The surface that this binder came to cover was made of one helix of the target, a neighboring loop, and a turn between two strands. The target was a bacterial DUF5615 domain-containing protein, and the binder was a helical minibinder of 85 residues.

The target's sequence: MNFVADESCARPVIQALREAGHDVVAIAEIAKGATDDQVLERALKEKRVLITEDRDFGELIYARGRSSAGVILVRFPSRARRAKSATVIQAVSKLGSRLGDAFTVVEPGRLRISSRP

The starting binder: SYESLKKELREIAREFKKLLREYSNKGDLKKYLNVLGMFFFILEDYVEKMLKEGDVEKVREFVKEIIEELEDMFKEFIEDLKKRQ

This is the structural model for those sequences.
């Protein structure tokens, strides 16, 4: 699948997705300092699922009613880096293309999915 | 490699055990079980990969160690919940 990771996304998550064969564009590598709006615009234009740990993206999308190609909000304790990346990989494998039409919150012990058919 | 997968899973399990202890300390059985279930989905993926890379007996012995540790933790949690009642 095709992803874009904002600067808040932990590097182990990016690495794990790439090792699983996914195409991940990391904003930290190609467009440092990009605004949240610029990241969202790129994700939508390139049809990439956005992966972020920044709760402000959720508020930005809901408050502005913006379209997206899918969002994964990762809410794990920072100390649980290995558990975080393993959980994201499992969620991506399980949900597949459904991620493109959803806002998915990944938490310890829980996947919350909000979709708009 | 088998040794790389084994090291990764051990580290993942260590972090999940810390999460489980947090919910155990809070007495939150529902959250504890949800986190445990999430770990078992990850474990399934690792076992499948490890069986491709190593022999069945080595995989069985390693997984057995993880399962026994989780059982011990769960038993302690249940006993603590009973004492709180």
């Amino acid at each position: 699948m095709n992803f874009v990771a904002d600067e808040s996304c932990a590097r182990p998550v990016i690495q794990a997705l790439r090792e699983a064969g996914h195409d991940v564009v990391a904003i930290a590598e190609i467009a440092k300092g990009a605004t949240d709006d610029q990241v969202l615009e790129r994700a939508l234009k390139e049809k990439r699922v956005l992966i972020t740990e920044d709760r402000d993206f959720g508020e930005l999308i809901y408050a502005r009613g913006r379209s997206s190609a899918g969002v994964i909000l990762v809410r794990f304790p920072s100390r649980a880096r290995r558990a975080k990346s393993a959980t994201v990989i499992q969620a991506v494998s399980k949900l597949g293309s459904r991620l493109g039409d959803a806002f998915t919150v990944v938490e310890p012990g829980r996947l919350r999915i909000s979709s708009r058919p | 490699s088998y040794e790389s997968l084994k090291k990764e899973l051990r580290e993942i399990a260590r972090e999940f055990k810390k999460l489980l202890r947090e919910y155990s300390n809070k007495g939150d059985l529902k959250k504890y079980l949800n986190v445990l279930g999430m770990f078992f989905f990850i474990l399934e993926d690792y076992v499948e990969k490890m069986l491709k890379e190593g022999d069945v007996e080595k995989v069985r012995e390693f997984v057995k160690e993880i399962i026994e540790e989780l059982e011990d933790m769960f038993k302690e949690f249940i006993e603590d919940l009973k004492k709180r009642q």

Each step made one or two replacements in the current lead, the best design up to that point. Every structure and every effect on binding that I describe was computed, not measured.

## Step 1: I42V

We begin with I42V, on the binder's second helix. The starting design had no reliable pose, so I42 had no contacts to read. The result was a large predicted gain, and this became the current lead. V42 rested against target A86 and T87, where one carbon fewer probably let the helices fit together.

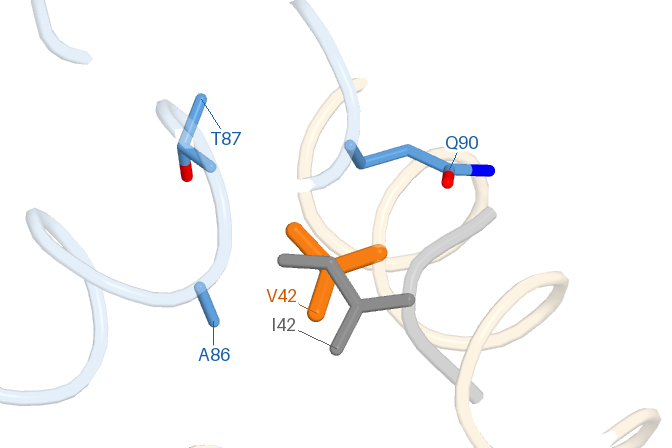
I42V near target A86, T87 and Q90, with the old side chain gray, the new one orange and target residues blue. Throughout, dashed lines are the polar contacts of just the one model drawn; the description keeps to bonds found in a majority of the models.

## Step 2: E15Y

On the first helix, E15 lay against target A80 and R82, formed a salt bridge with R82, and hydrogen-bonded to the backbone of R81, R82 and A83. E15Y was far less likely to bind, by the model. No dependable pose remained. The carboxylate had probably capped the start of the target helix, a job tyrosine does poorly.

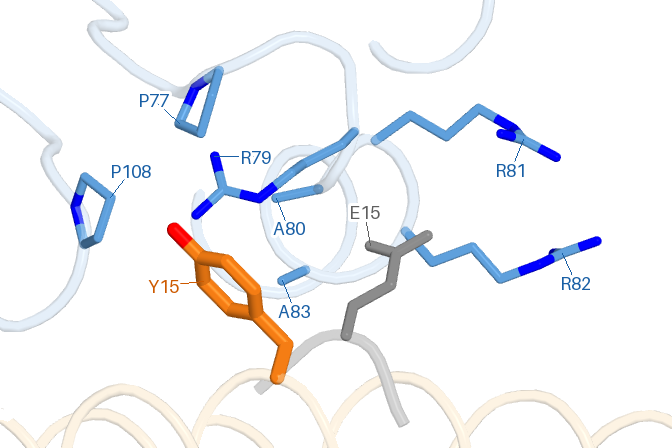
E15Y beside target A80, R81, R82 and A83.

## Step 3: F16W

Next door, F16W enlarged a ring that touched target A83. It was predicted to be strongly deleterious. The binder could no longer be placed with confidence, perhaps because the indole needed too much room.

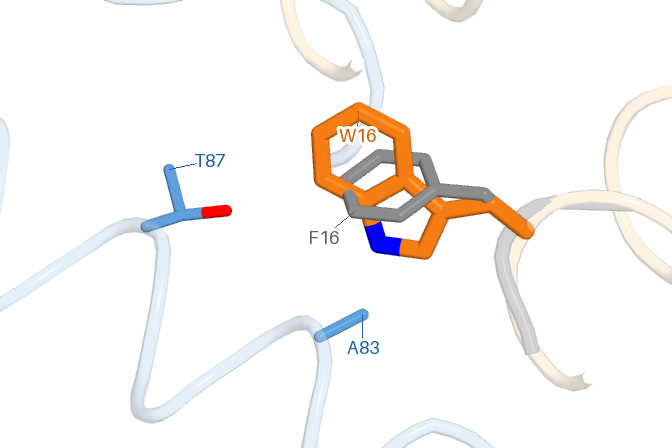
F16W laid onto the earlier pose, near target A83 and T87.

## Step 4: E44Y

E44Y replaced a glutamate that formed a salt bridge with target K94. A large predicted loss followed, and the pose became uncertain. Either the missing charge or the added bulk could have been responsible.

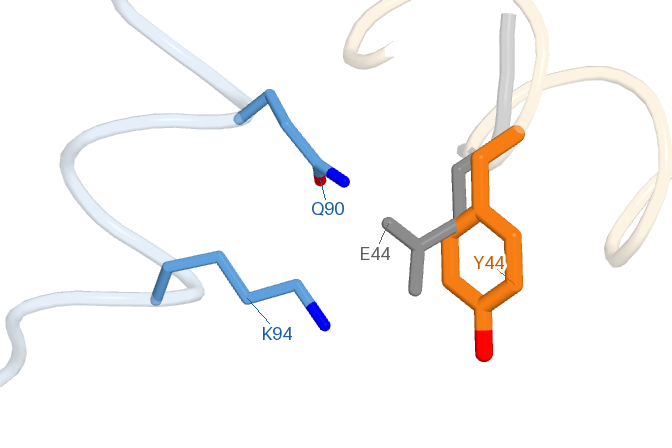
E44Y laid onto the earlier pose, near target Q90 and K94.

## Step 5: N34E+D45G

N34E+D45G changed two residues on the second helix, which touched target G109 and Q90 respectively. The pair was predicted to be beneficial and was carried forward. E34 kept its G109 contact and added a salt bridge to target R110, G45 only grazed Q90, and binder M38 reached target L111. The new charge pair is a plausible reason, but neither replacement was tried alone.

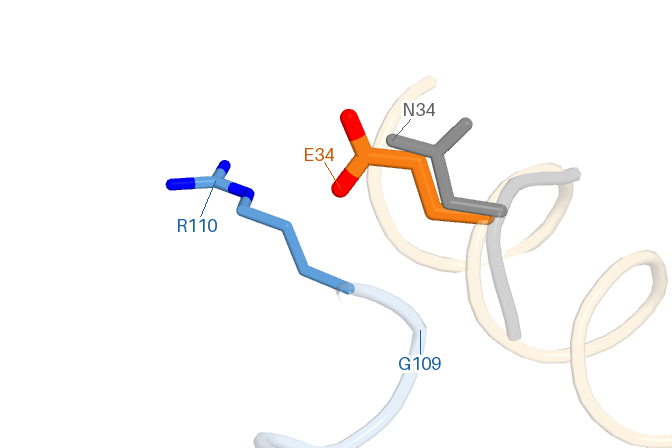
N34E beside target G109 and R110.

## Step 6: E34H+E44D

E34H+E44D altered the partners of two positive target residues, R110 and K94. The prediction was essentially unchanged, so the current lead stayed. D44 still paired with K94, while H34 touched target G109 without a salt bridge. This suggested that a shorter acid could serve at 44, and that the bridge at 34 was dispensable.

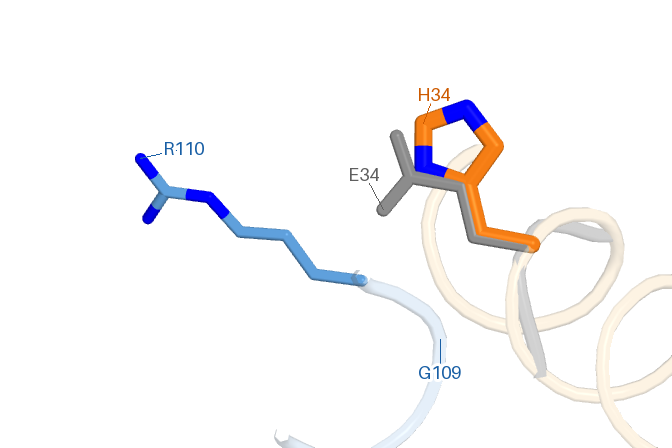
E34H beside target G109 and R110.

## Step 7: K31S

Binder K31 sat close to the like charge of target R110. K31S was predicted to be neutral and was not kept. Serine made no lasting contact, and binder M38 lost touch with target F76 and E107. Any relief from repulsion was apparently small or offset.

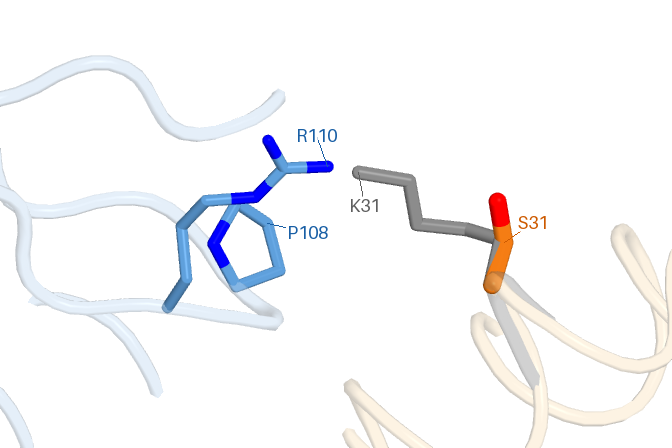
K31S near target P108 and R110.

## Step 8: E34I

E34I returned to the glutamate that touched target G109 and paired with R110. By the model, this variant was much less likely to bind. Isoleucine still met G109, but the bridge was gone and binder M38 came off target P108 and G109. Histidine had been tolerated without the bridge, so the trouble may have been a branched, nonpolar side chain at a polar spot.

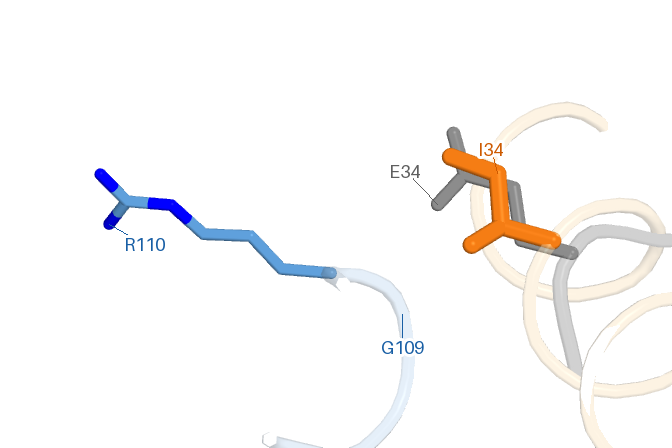
E34I beside target G109 and R110.

## Step 9: V35Y

V35Y put a large ring where valine had leaned on target P108. This gave a predicted loss. Tyrosine reached target F76 and P77 as well, and the binder's first helix gained contacts, but binder M38 lost target F76, E107 and L111. The extra packing seemingly came at the expense of the central fit.

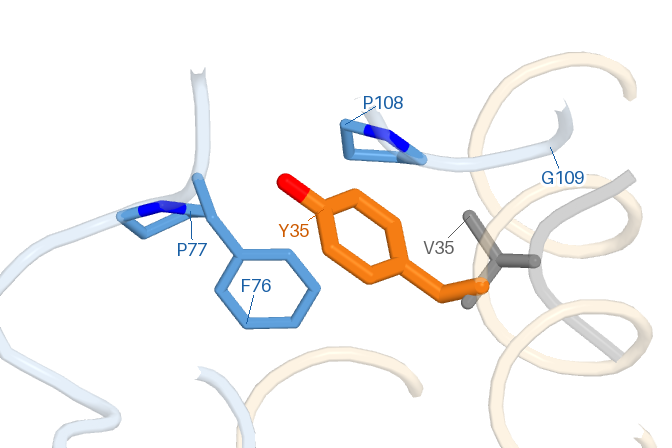
V35Y among target F76, P77, P108 and G109.

## Step 10: M38S

M38 itself nestled among target F76, T87 and the stretch from E107 to L111. M38S was predicted to be deleterious. Serine touched P108 and hydrogen-bonded to the backbone of G109, which probably could not repay the loss of a long, flexible, nonpolar side chain.

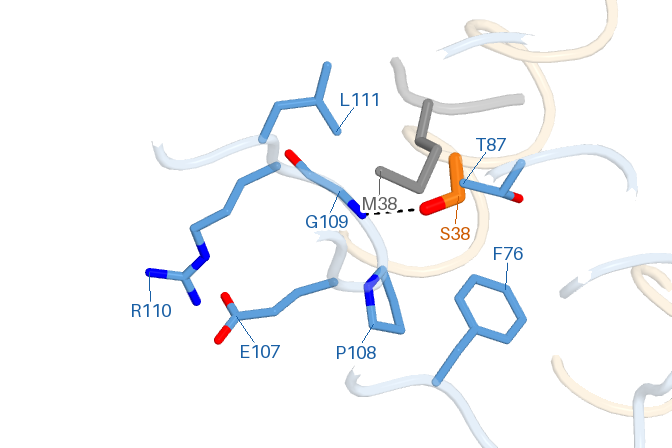
M38S with target F76, T87 and E107 through L111.

## Step 11: E22I

Back on the first helix, E22I replaced the salt-bridge partner of target R79. The predicted loss was large. Isoleucine hardly reached the arginine, suggesting that this site called for a charged partner.

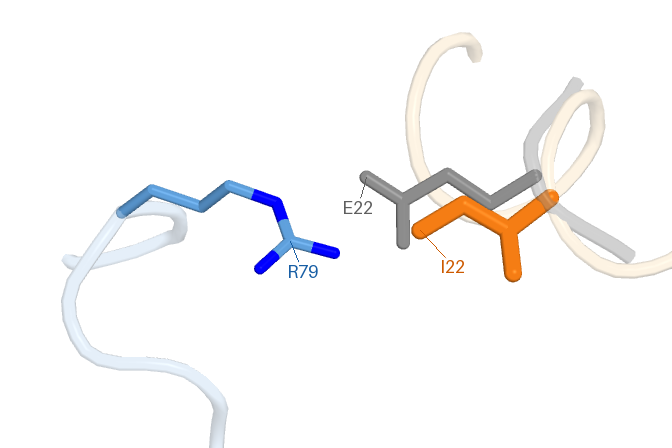
E22I beside target R79.

## Step 12: F16Q

F16Q exchanged the ring against target A83 for a polar amide. The model made this design far less likely to bind and found no trustworthy pose. Taken with the tryptophan result, this suggested that both size and nonpolar character mattered at 16.

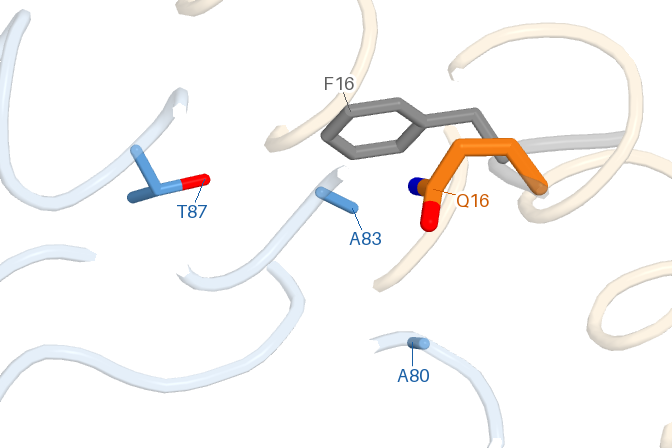
F16Q near target A80, A83 and T87.

## Step 13: V42I

V42I restored the original residue where valine met target A86 and T87. It was predicted to be strongly deleterious. Isoleucine touched the same residues, and binder M38 lost target E107. Those contacts hardly explain so large an effect, though a tight space would fit both this step and the first.

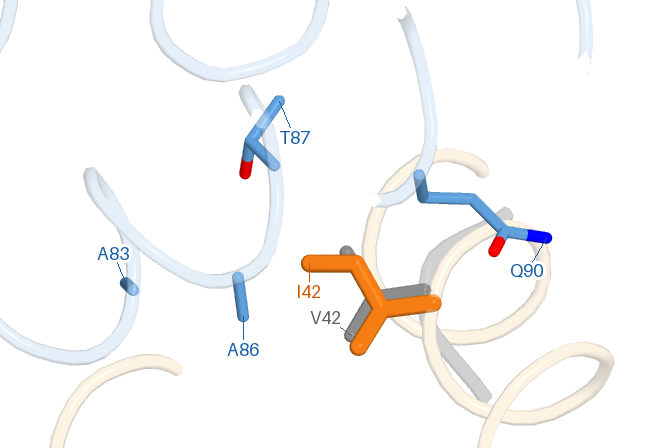
V42I near target A83, A86, T87 and Q90.

## Step 14: E15W+V42H

E15W+V42H replaced both the glutamate at the start of the target helix and the valine against target A86 and T87. Together they brought a large predicted loss, with no settled pose. Lost hydrogen bonds and crowding were both plausible causes, and the pair could not separate them.

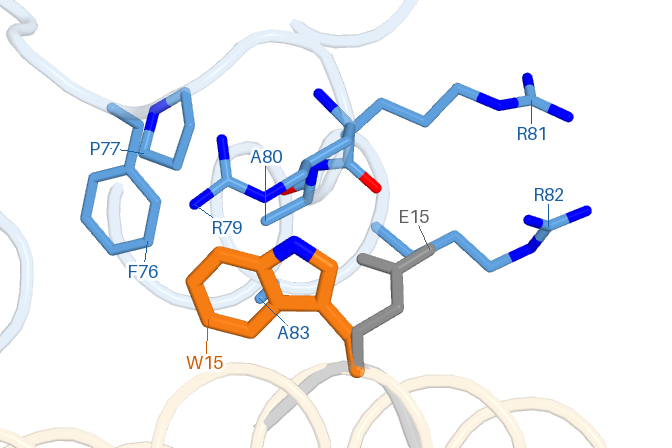
E15W laid onto the earlier pose, near target R79 through A83.

## Step 15: F41L

F41 lay across target Q90, A91, K94 and L111, with a backbone hydrogen bond to Q90. F41L left the design much less likely to bind, by the model. The binder took a different pose, with L41 against target R75. The broad aromatic ring had probably helped fix its orientation.

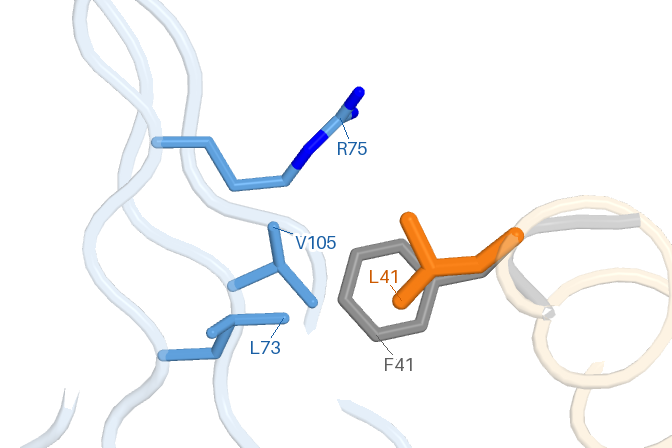
F41L with the old binder laid onto the new pose, near target L73, R75 and V105.

## Step 16: V42E

V42E put an acid in place of the valine facing target A86 and T87. The outcome was a large predicted loss. No convincing pose emerged, probably because glutamate was too long and too costly to bury there.

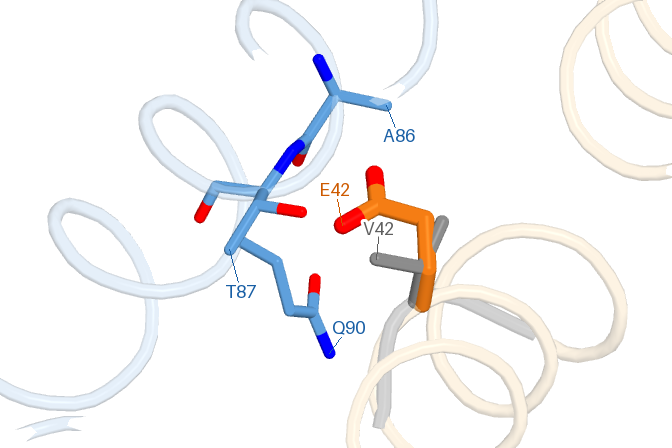
V42E laid onto the earlier pose, near target A86, T87 and Q90.

## Step 17: I12L+E48R

In I12L+E48R, the old isoleucine had touched target R82 and A86, and the old glutamate had just brushed target K94. The pair was predicted to be deleterious. L12 added target A83, R48 brought a positive charge near K94, and binder M38 lost target L111. Repulsion may have contributed, but the leucine could not be ruled out.

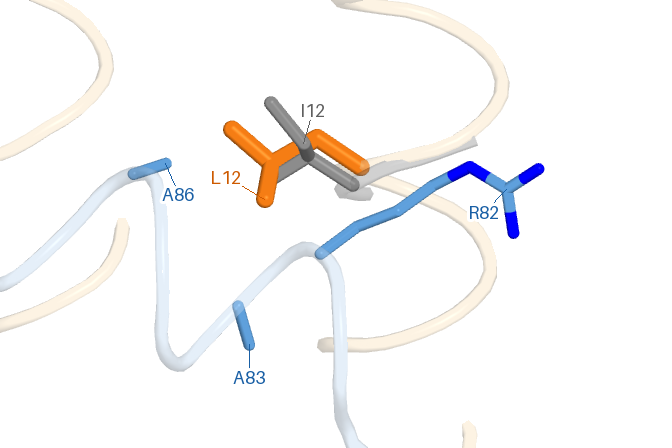
I12L beside target R82, A83 and A86.

## Step 18: K18E

K18E reversed the charge of a first-helix residue that had no persistent contact with the target. It gave a predicted gain and became the current lead. E18 made no steady contact either, and binder M38 lost target L111, so the contacts do not explain the gain. Longer-range attraction to this arginine-rich surface is one possibility.

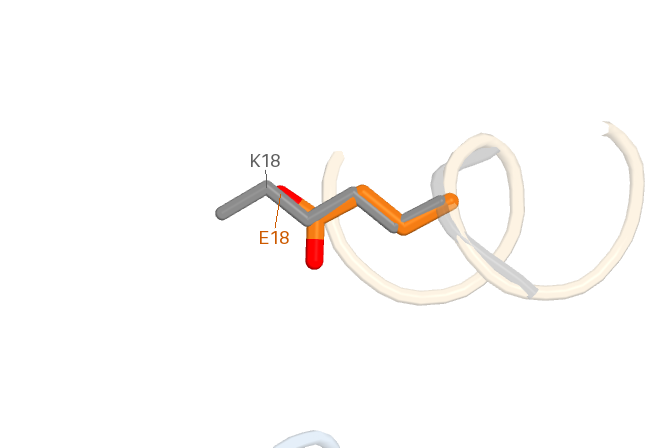
K18E, with no target residue close enough to be drawn.

## The design and its target

The best design came from step 18 and carried K18E+N34E+I42V+D45G. By the model, it was far more likely to bind than the start, and its interface was predicted with confidence.

Its sequence: SYESLKKELREIAREFKELLREYSNKGDLKKYLEVLGMFFFVLEGYVEKMLKEGDVEKVREFVKEIIEELEDMFKEFIEDLKKRQ

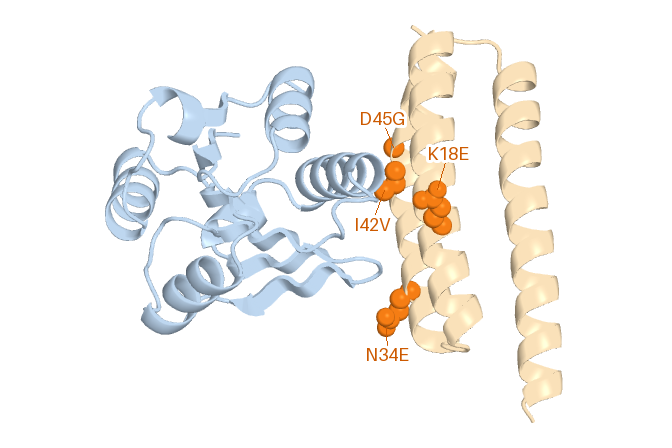
The whole final complex, with the target pale blue, the binder pale orange and the side chains that differ from the start as orange spheres.

So what did this target want from a binder? At the center, the predictions favored nonpolar side chains of closely matched size: binder F16 against target A83, a small V42 against target A86 and T87, a long M38 along the turn around target P108, and an aromatic F41 spanning target Q90, K94 and L111.

Around that center, they favored acids facing the target's positive charges. Binder E15 met both target R82 and the backbone at the start of its helix, binder E22 paired with target R79, and an acid at binder position 44 paired with target K94. Position 34 seemed to need a polar side chain, and glutamate was preferred to lysine at 18 even without a direct partner.

The predictions argued against swapping those acids for aromatic or greasy residues, enlarging 35 or 42, shrinking 38 or 41, and making 16 bulkier or polar. Nor did they reward new contacts for their own sake: tyrosine at 35 reached more of the target and still gave a predicted loss.